# Side-chain changes in a nanobody modelled against a bacterial heme-binding protein

Target, a heme-binding protein from Gammaproteobacteria: MNVTSRSHITLSLQAIIELGDFAQKAAENVGIDIVFSFVDHAGSQRYFFVMDQALLVSHELARQKAWTAVALKMPTLDLTEKVLPGQSLYGLQHAPNVCCIGGGLPIWESGQLLGAIGISGGTVEQDCAIAQASISLFTR

Starting nanobody (VHH), the binder: QVQLQESGGGLVQPGGSLRLSCAASGDVSSISTMGWYRQSPGKQRELVATITKGGGTLHVYSVKGRFTISRENAKNAWYLQMNSLKPEDTGVYYCHALLSYSPGSWGQGTQVTVSS

Predicted structure:
């Protein structure tokens, strides 16, 4: 018997791979190598790749950006000002697994959070542009 | 909801210039990042440039030094200044608004044709 069950809309693995393909193409057009991570609405990493020359630190940062974006339901770029000295969330940047650097973006459909991607490999502007392009071209 | 309208496309000779405009209306304060994309004949839509709420910009290699993305906060407008245009810049140019808490929005596109 299931009287309160709801179907949860989520991305298929194939859709997640397509997000990754758009991100990789955008990274190539920008001229950098990235690490890509997708984290689902429940906090599980479902897909991850490393381009050949990506920075070692980006392996963890991409995952953390994706996790942070889904966990807080916001772009990680939006956290940058909120964790400055004197701000109420200053301590958040010290929490384990949280990354307040731009490059993490949540994915929304019909008011539901499907998950998030995290991009790391370049400047904040490069990471954010690649993340945006991935989602924008995918939801086209 | 955010509505976007591109303008400023047209026919131009190689080496010429155009300025594209993207006017936004609706919940403009929710826009996190604006981007310009293009779709050349027979190709997939691709990123050209972005500008974040904080003003940081990114241009892809193929347009760096020739194109400049900018914004005018008072008019809720974003621009793409395109200089030194080449035939390979021909395509439909779209603006896209990335929203902080909801799906993003696309404009309808404006045609840019670079040919002699």

The site centred on the target helix running from Glu125 to Thr139, flanked by Asn29 and Val30, the Lys73–Glu81 stretch, and strand residues Leu105 and Trp108. The binder met it with both CDR loops and framework. Residues are numbered sequentially along each chain, without an antibody scheme.

All structures and effects on binding came from computation, not experiment. Each mutant was built on and compared with the parent sequence, meaning the best design up to that point.

## 1. T52K/G56H

In the binder's CDR2, Thr52 rested against target Leu77, and Gly56 grazed target Glu125. Variant T52K/G56H was annotated as affinity-lowering in the prediction and was dropped. His56 lay against Glu125, but Lys52 only brushed Leu77, and binder Leu47 and Thr50 lost target Ala129. A long, charged side chain may have fitted poorly beside the leucine, although the changes were not separated.

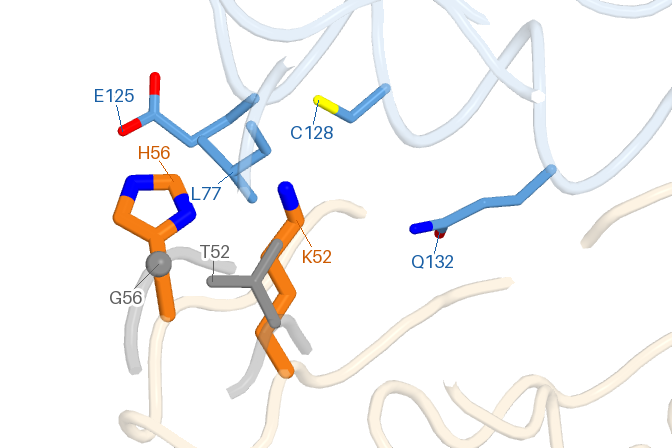
T52K/G56H with target Leu77, Glu125, Cys128 and Gln132, showing old side chains in gray, new ones in orange and target residues in blue. Dashes in these pictures mark polar contacts in a single prediction; some don't hold up in repeat predictions, and the text doesn't count them.

## 2. G35R/S102T

Binder Gly35 (CDR1) lay just within reach of target Gln132, as did Ser102 (CDR3) of target Trp108. Against the target, the G35R/S102T form was predicted to perform far worse than the parent sequence. No reliable binding mode emerged. Arginine probably needed more room than the glycine left beside the central helix, whereas threonine added only a methyl group.

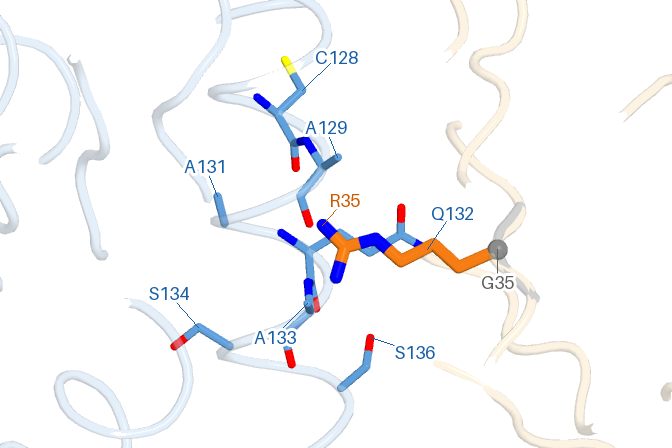
G35R laid onto the parent's pose, near target Ala129, Gln132, Ala133 and Ser136.

## 3. G35N/P103I

Binder Gly35, at the edge of target Gln132, was changed along with CDR3 Pro103, which leaned on target Trp108. Carrying G35N/P103I, the binder was expected to bind far worse than the parent sequence. Again the complex could not be modelled convincingly. Crowding at position 35 would explain both this and mutant 2, though losing the rigid proline may have contributed.

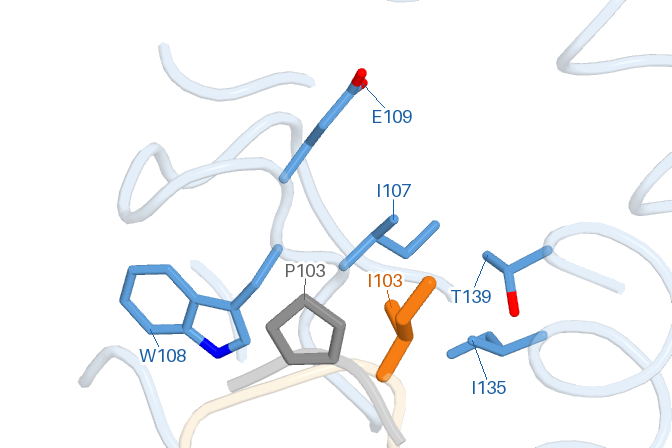
P103I laid onto the parent's pose, near target Trp108, Ile135 and Thr139.

## 4. T33N/G35P/T57L

Binder Thr33 (CDR1) sat against target Gln132, which Gly35 skimmed, and Thr57 (CDR2) had marginal contact with target Glu125. The prediction classed T33N/G35P/T57L as affinity-lowering. Pro35 pressed on Gln132, but neither Asn33 nor Leu57 held a steady contact, and CDR2 lost packing on target Leu77 and Ala129. Even a compact ring at position 35 may have pushed neighbouring residues off the target.

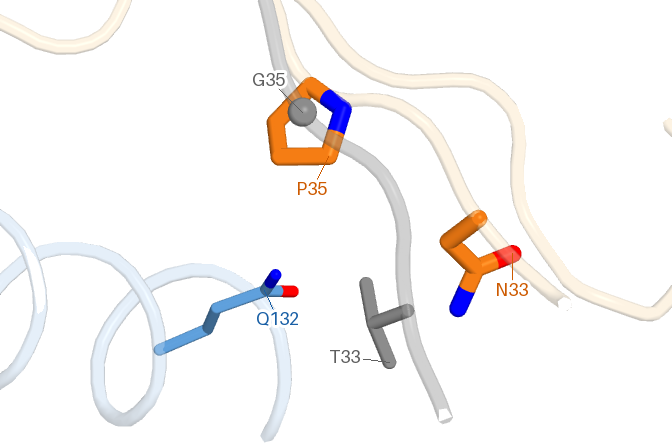
The T33N and G35P changes with target Gln132.

## 5. Y101I/S102R/P103L

In the binder's CDR3, Tyr101 lay on target Met74, while Ser102 brushed target Trp108 and Pro103 packed against it. The Y101I/S102R/P103L form performed worse than the parent sequence in the model. Leu103 kept the Trp108 contact, but Ile101 and Arg102 only grazed that ring. Giving up Met74 without a firm replacement was a plausible cost.

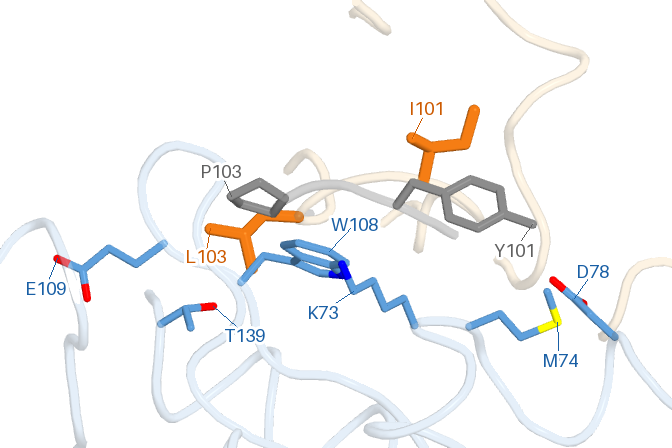
Y101I and P103L with target residues including Met74, Trp108 and Thr139.

## 6. S100R/Y101H

Binder Ser100 (CDR3) hydrogen-bonded to target Asp78, and Tyr101 covered target Met74. With S100R/Y101H, the binder was predicted to bind like the parent sequence, which was retained. Arg100 formed a salt bridge with Asp78 and a backbone hydrogen bond to target Trp108. These gains may have been offset, since His101 left Met74 and binder His96 lost its hydrogen bond to target Gln132.

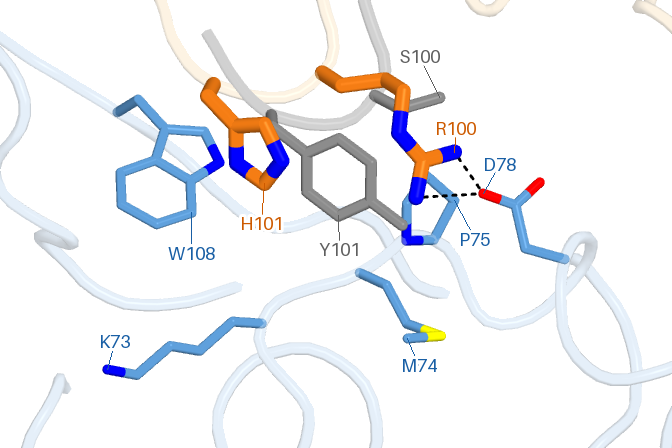
S100R/Y101H with target Lys73, Met74, Asp78 and Trp108.

## 7. L98K/S100P/S102R

Binder Leu98 (CDR3) nestled against target Leu105 and Gln132, Ser100 bonded to target Asp78, and Ser102 skimmed target Trp108. Variant L98K/S100P/S102R was annotated as strongly affinity-lowering in the model. It had no dependable placement on the target. Arg102 had been compatible with a complex in mutant 5, so a partly buried charge at 98 or a proline-constrained backbone at 100 seemed likelier causes.

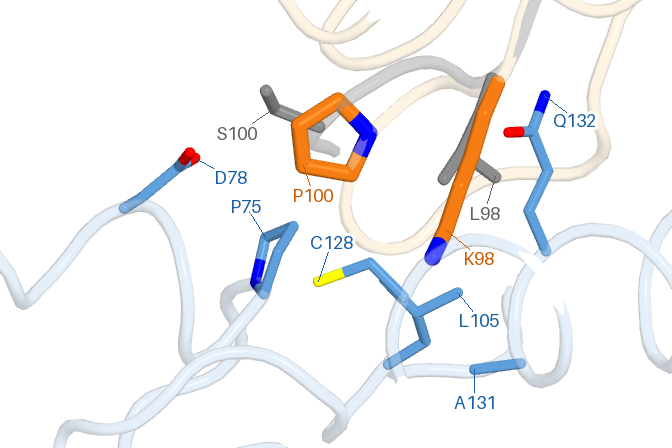
L98K and S100P laid onto the parent's pose, near target Asp78, Leu105 and Gln132.

## 8. G54R/S100W

Binder Gly54 (CDR2) had no steady partner, and Ser100 hydrogen-bonded to target Asp78. Against the target, the G54R/S100W form was predicted to outperform the parent sequence, and it became the new parent. Arg54 lay along target Leu77 and formed a salt bridge with Glu81, suiting arginine's aliphatic stem and charged tip. Trp100 traded the Asp78 bond for a backbone bond to target Trp108, and binder Tyr37 gained a hydrogen bond to target Ser136. Either change could have driven the gain.

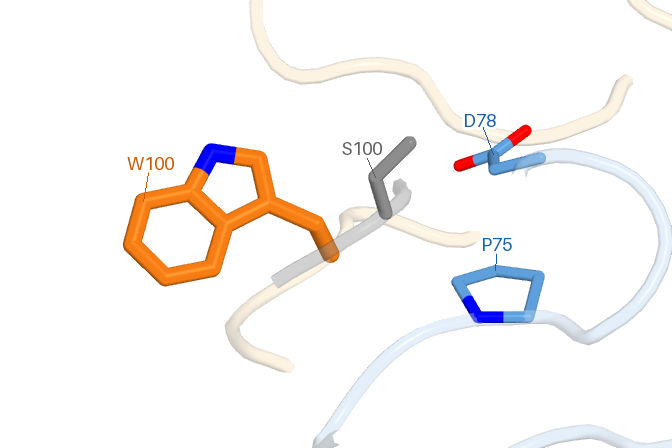
S100W with target Pro75 and Asp78.

## 9. G56D/Y101H

Binder Gly56 and Tyr101 made only glancing contact with target Glu125 and Trp108, respectively. Carrying G56D/Y101H, the binder had weaker computed binding than the parent sequence. His101 settled against Trp108, but binder Trp100 lost its backbone bond there. Asp56 placed a negative charge beside Glu125, and repulsion may have added to the cost.

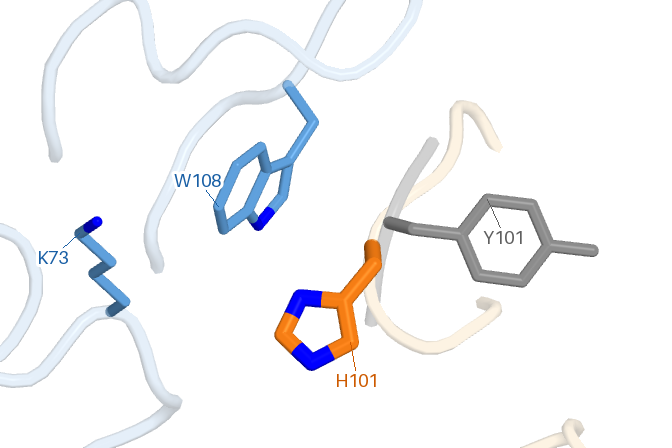
Y101H with target Lys73 and Trp108.

## 10. T33Y/R54S/L98I

Binder Thr33 and Leu98 both touched target Gln132, the threonine also hydrogen-bonding to it, while Arg54 engaged target Leu77 and Glu81. The prediction marked T33Y/R54S/L98I as affinity-enhancing, and all three changes were carried forward. Tyr33 spread across target Pro75, Leu77, Leu105, Cys128 and Gln132, and Ile98 reached target Ile135 as well as Gln132. Ser54 held no steady contact. Broader coverage of this largely nonpolar patch probably outweighed the lost salt bridge.

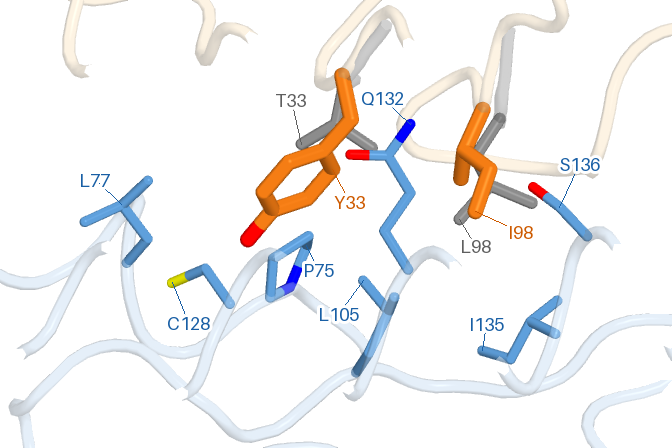
T33Y and L98I with target Pro75, Leu77, Leu105, Cys128, Gln132 and Ile135.

## 11. S54R/L58S

Binder Ser54 lacked a stable partner, whereas Leu58 (CDR2) touched target Val30, Glu125, Gln126 and Ala129. The S54R/L58S form was computed to perform better than the parent sequence and replaced it. Arg54 recovered its Leu77 packing and Glu81 salt bridge on the target, while Ser58 kept only Glu125. The restored arginine was the more evident explanation, although a small polar residue may also have suited the Glu125 surroundings.

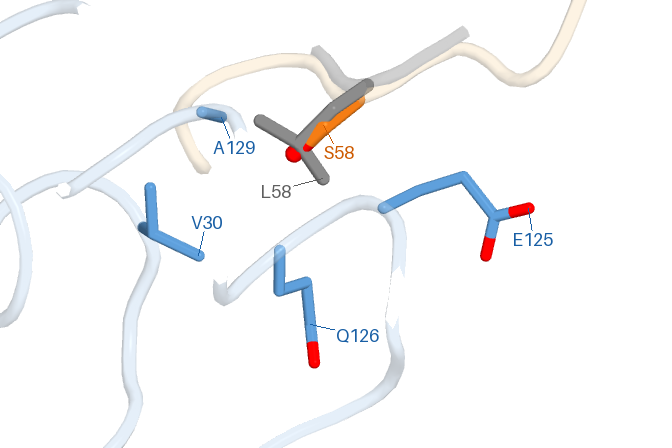
L58S with target Val30, Glu125, Gln126 and Ala129.

## 12. S32Y/T52N

Binder Ser32 (CDR1) brushed target Pro75 and Asp78, and Thr52 rested on target Leu77. Carrying S32Y/T52N, the binder was expected to bind much like the parent sequence, and neither change was kept. Tyr32 packed against both Pro75 and Asp78 and hydrogen-bonded to the latter, while Asn52 preserved the Leu77 contact. The contacts did not explain the lack of a gain.

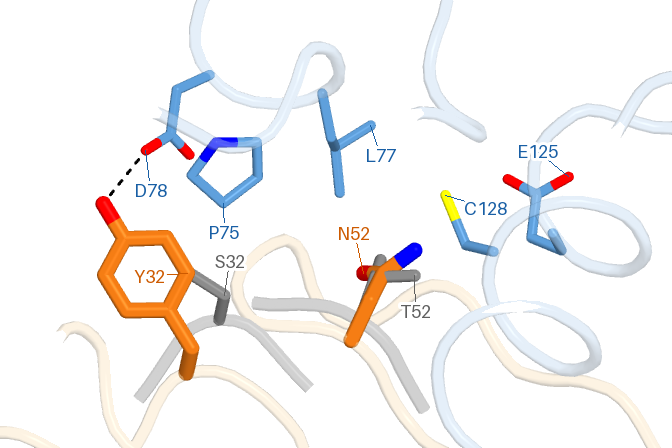
S32Y/T52N with target residues including Pro75, Leu77 and Asp78.

## 13. I98Y/W100V

Binder Ile98 lay against target Gln132 and Ile135, and Trp100 now rested on target Pro75. Variant I98Y/W100V was annotated as affinity-preserving in the prediction, leaving the parent unchanged. Tyr98 packed on target Leu105 and Ile135 and bonded to the Pro106 backbone; Val100 kept Pro75 and added a backbone bond to Trp108. Losing the binder's Tyr37 bond to Ser136 and Arg54 salt bridge to Glu81 may have cancelled these additions.

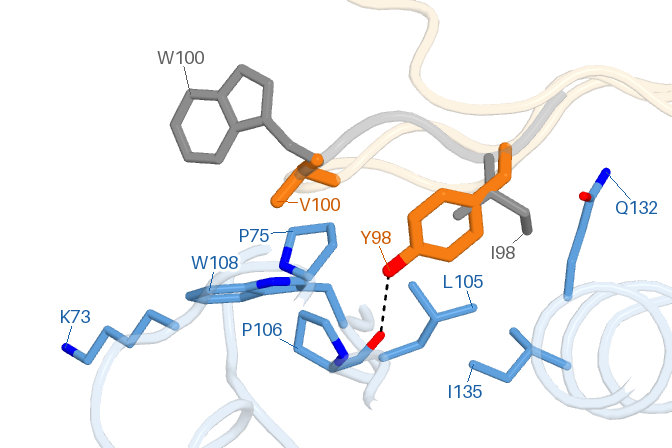
I98Y/W100V with target Pro75, Leu105, Pro106, Trp108 and Ile135.

## 14. R54Y/W100T/Y101P

Binder Arg54 engaged target Leu77 and Glu81, Trp100 lay on target Pro75, and Tyr101 grazed target Trp108. Against the target, the R54Y/W100T/Y101P form was modelled as on a par with the parent sequence and was not adopted. Tyr54 covered Leu77 and Glu81 without a salt bridge, Thr100 retained Pro75, and Pro101 added packing and a backbone bond at Trp108. Neither the charge at 54 nor the large ring at 100 appeared indispensable in this combination.

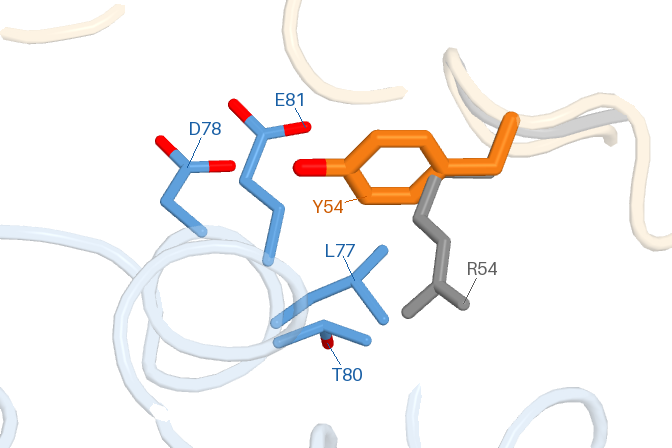
R54Y with target Leu77, Asp78, Thr80 and Glu81.

## 15. S58G/P103S

Binder Ser58 touched target Glu125, and Pro103 now sat against target Ile135 and Thr139. With S58G/P103S, predicted binding resembled that of the parent sequence, which stayed in place. Gly58 only skimmed target Ala129, while Ser103 hydrogen-bonded to the target Trp108 backbone. Binder Ser32 and Met34 also gained bonds to target Asp78 and Gln132, so polar contacts may have compensated for lost packing.

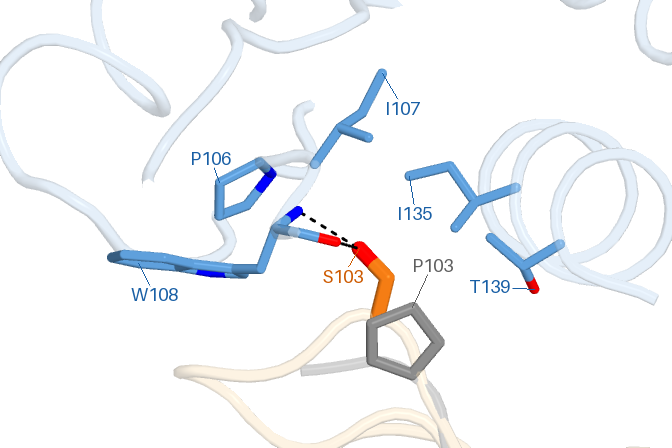
P103S with target Trp108, Ile135 and Thr139.

## 16. Y33W/G56N

Binder Tyr33 lay among target Leu77, Leu105, Cys128 and Gln132, and Gly56 was barely in contact with target Glu125. The prediction classed Y33W/G56N as strongly affinity-lowering. Trp33 lost Leu105 but kept the other partners, and Asn56 hydrogen-bonded to Glu125. These modest shifts did not account for so large a drop. The wider indole may have fitted poorly, or position 56 may have needed glycine's backbone freedom, since histidine and aspartate there had also accompanied declines.

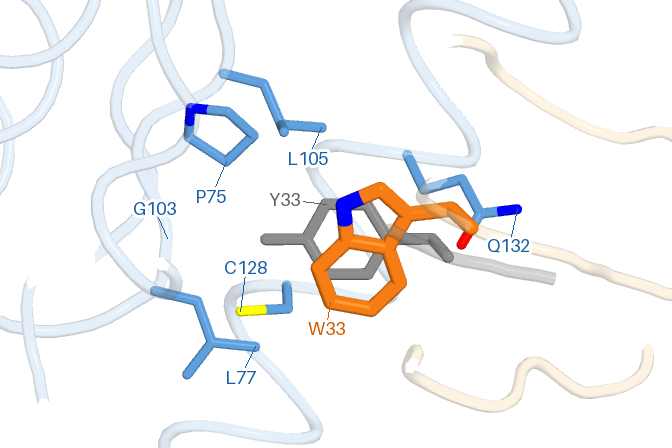
Y33W with target residues including Leu77, Leu105, Cys128 and Gln132.

## 17. I98K/W100Y

Binder Ile98 packed against target Gln132 and Ile135, and Trp100 against target Pro75. The I98K/W100Y form was predicted to perform far worse than the parent sequence. No credible bound arrangement was found. Position 100 had accepted varied side chains, whereas both mutants containing Lys98 lacked a reliable complex, pointing to a charge ill suited to the nonpolar surface of target Leu105 and Ile135.

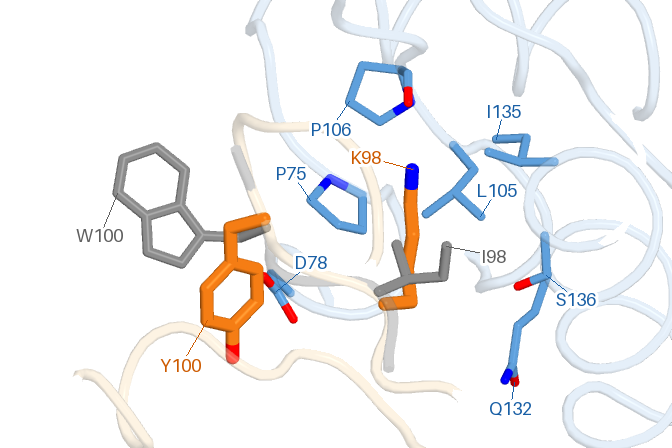
I98K/W100Y laid onto the parent's pose, near target Pro75, Leu105, Gln132 and Ile135.

## Final design and target preferences

The best design overall was mutant 11, carrying T33Y/G54R/L58S/L98I/S100W relative to the start. Its interface was modelled with confidence, and its predicted binding was far better than that of the starting nanobody.

Final sequence: QVQLQESGGGLVQPGGSLRLSCAASGDVSSISYMGWYRQSPGKQRELVATITKRGGTSHVYSVKGRFTISRENAKNAWYLQMNSLKPEDTGVYYCHAILWYSPGSWGQGTQVTVSS

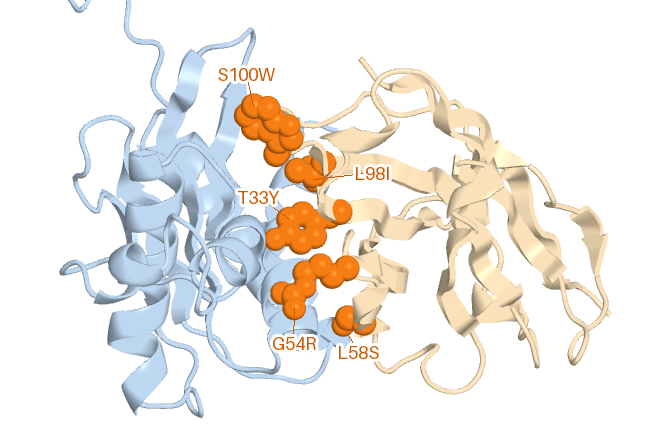
The whole final complex, with the target pale blue, the binder pale orange and side chains differing from the start as orange spheres.

The predictions favored a binder that held the central helix and covered the nonpolar surface beside it. Binder Tyr37, Arg45, Leu47, Thr50, His96 and Trp106, none of them varied, lined that helix and the adjoining target Arg140, with hydrogen bonds to Gln132 and Ser136. The binder's Tyr61 backbone bonded to target Asn29.

Among the varied binder positions, the models favored tyrosine at 33 over target Leu77, Leu105 and Cys128, and an uncharged, hydrophobic or aromatic residue at 98 near Ile135. Position 54 suited a large side chain reaching Leu77 and Glu81, either arginine or tyrosine. Small residues sufficed at 58, threonine or asparagine served at 52, and position 100 was permissive.

The predictions argued against replacing Gly35 or Gly56, and against lysine at 52 or 98 and tryptophan at 33. Because every mutant combined several changes, these preferences remained inferences.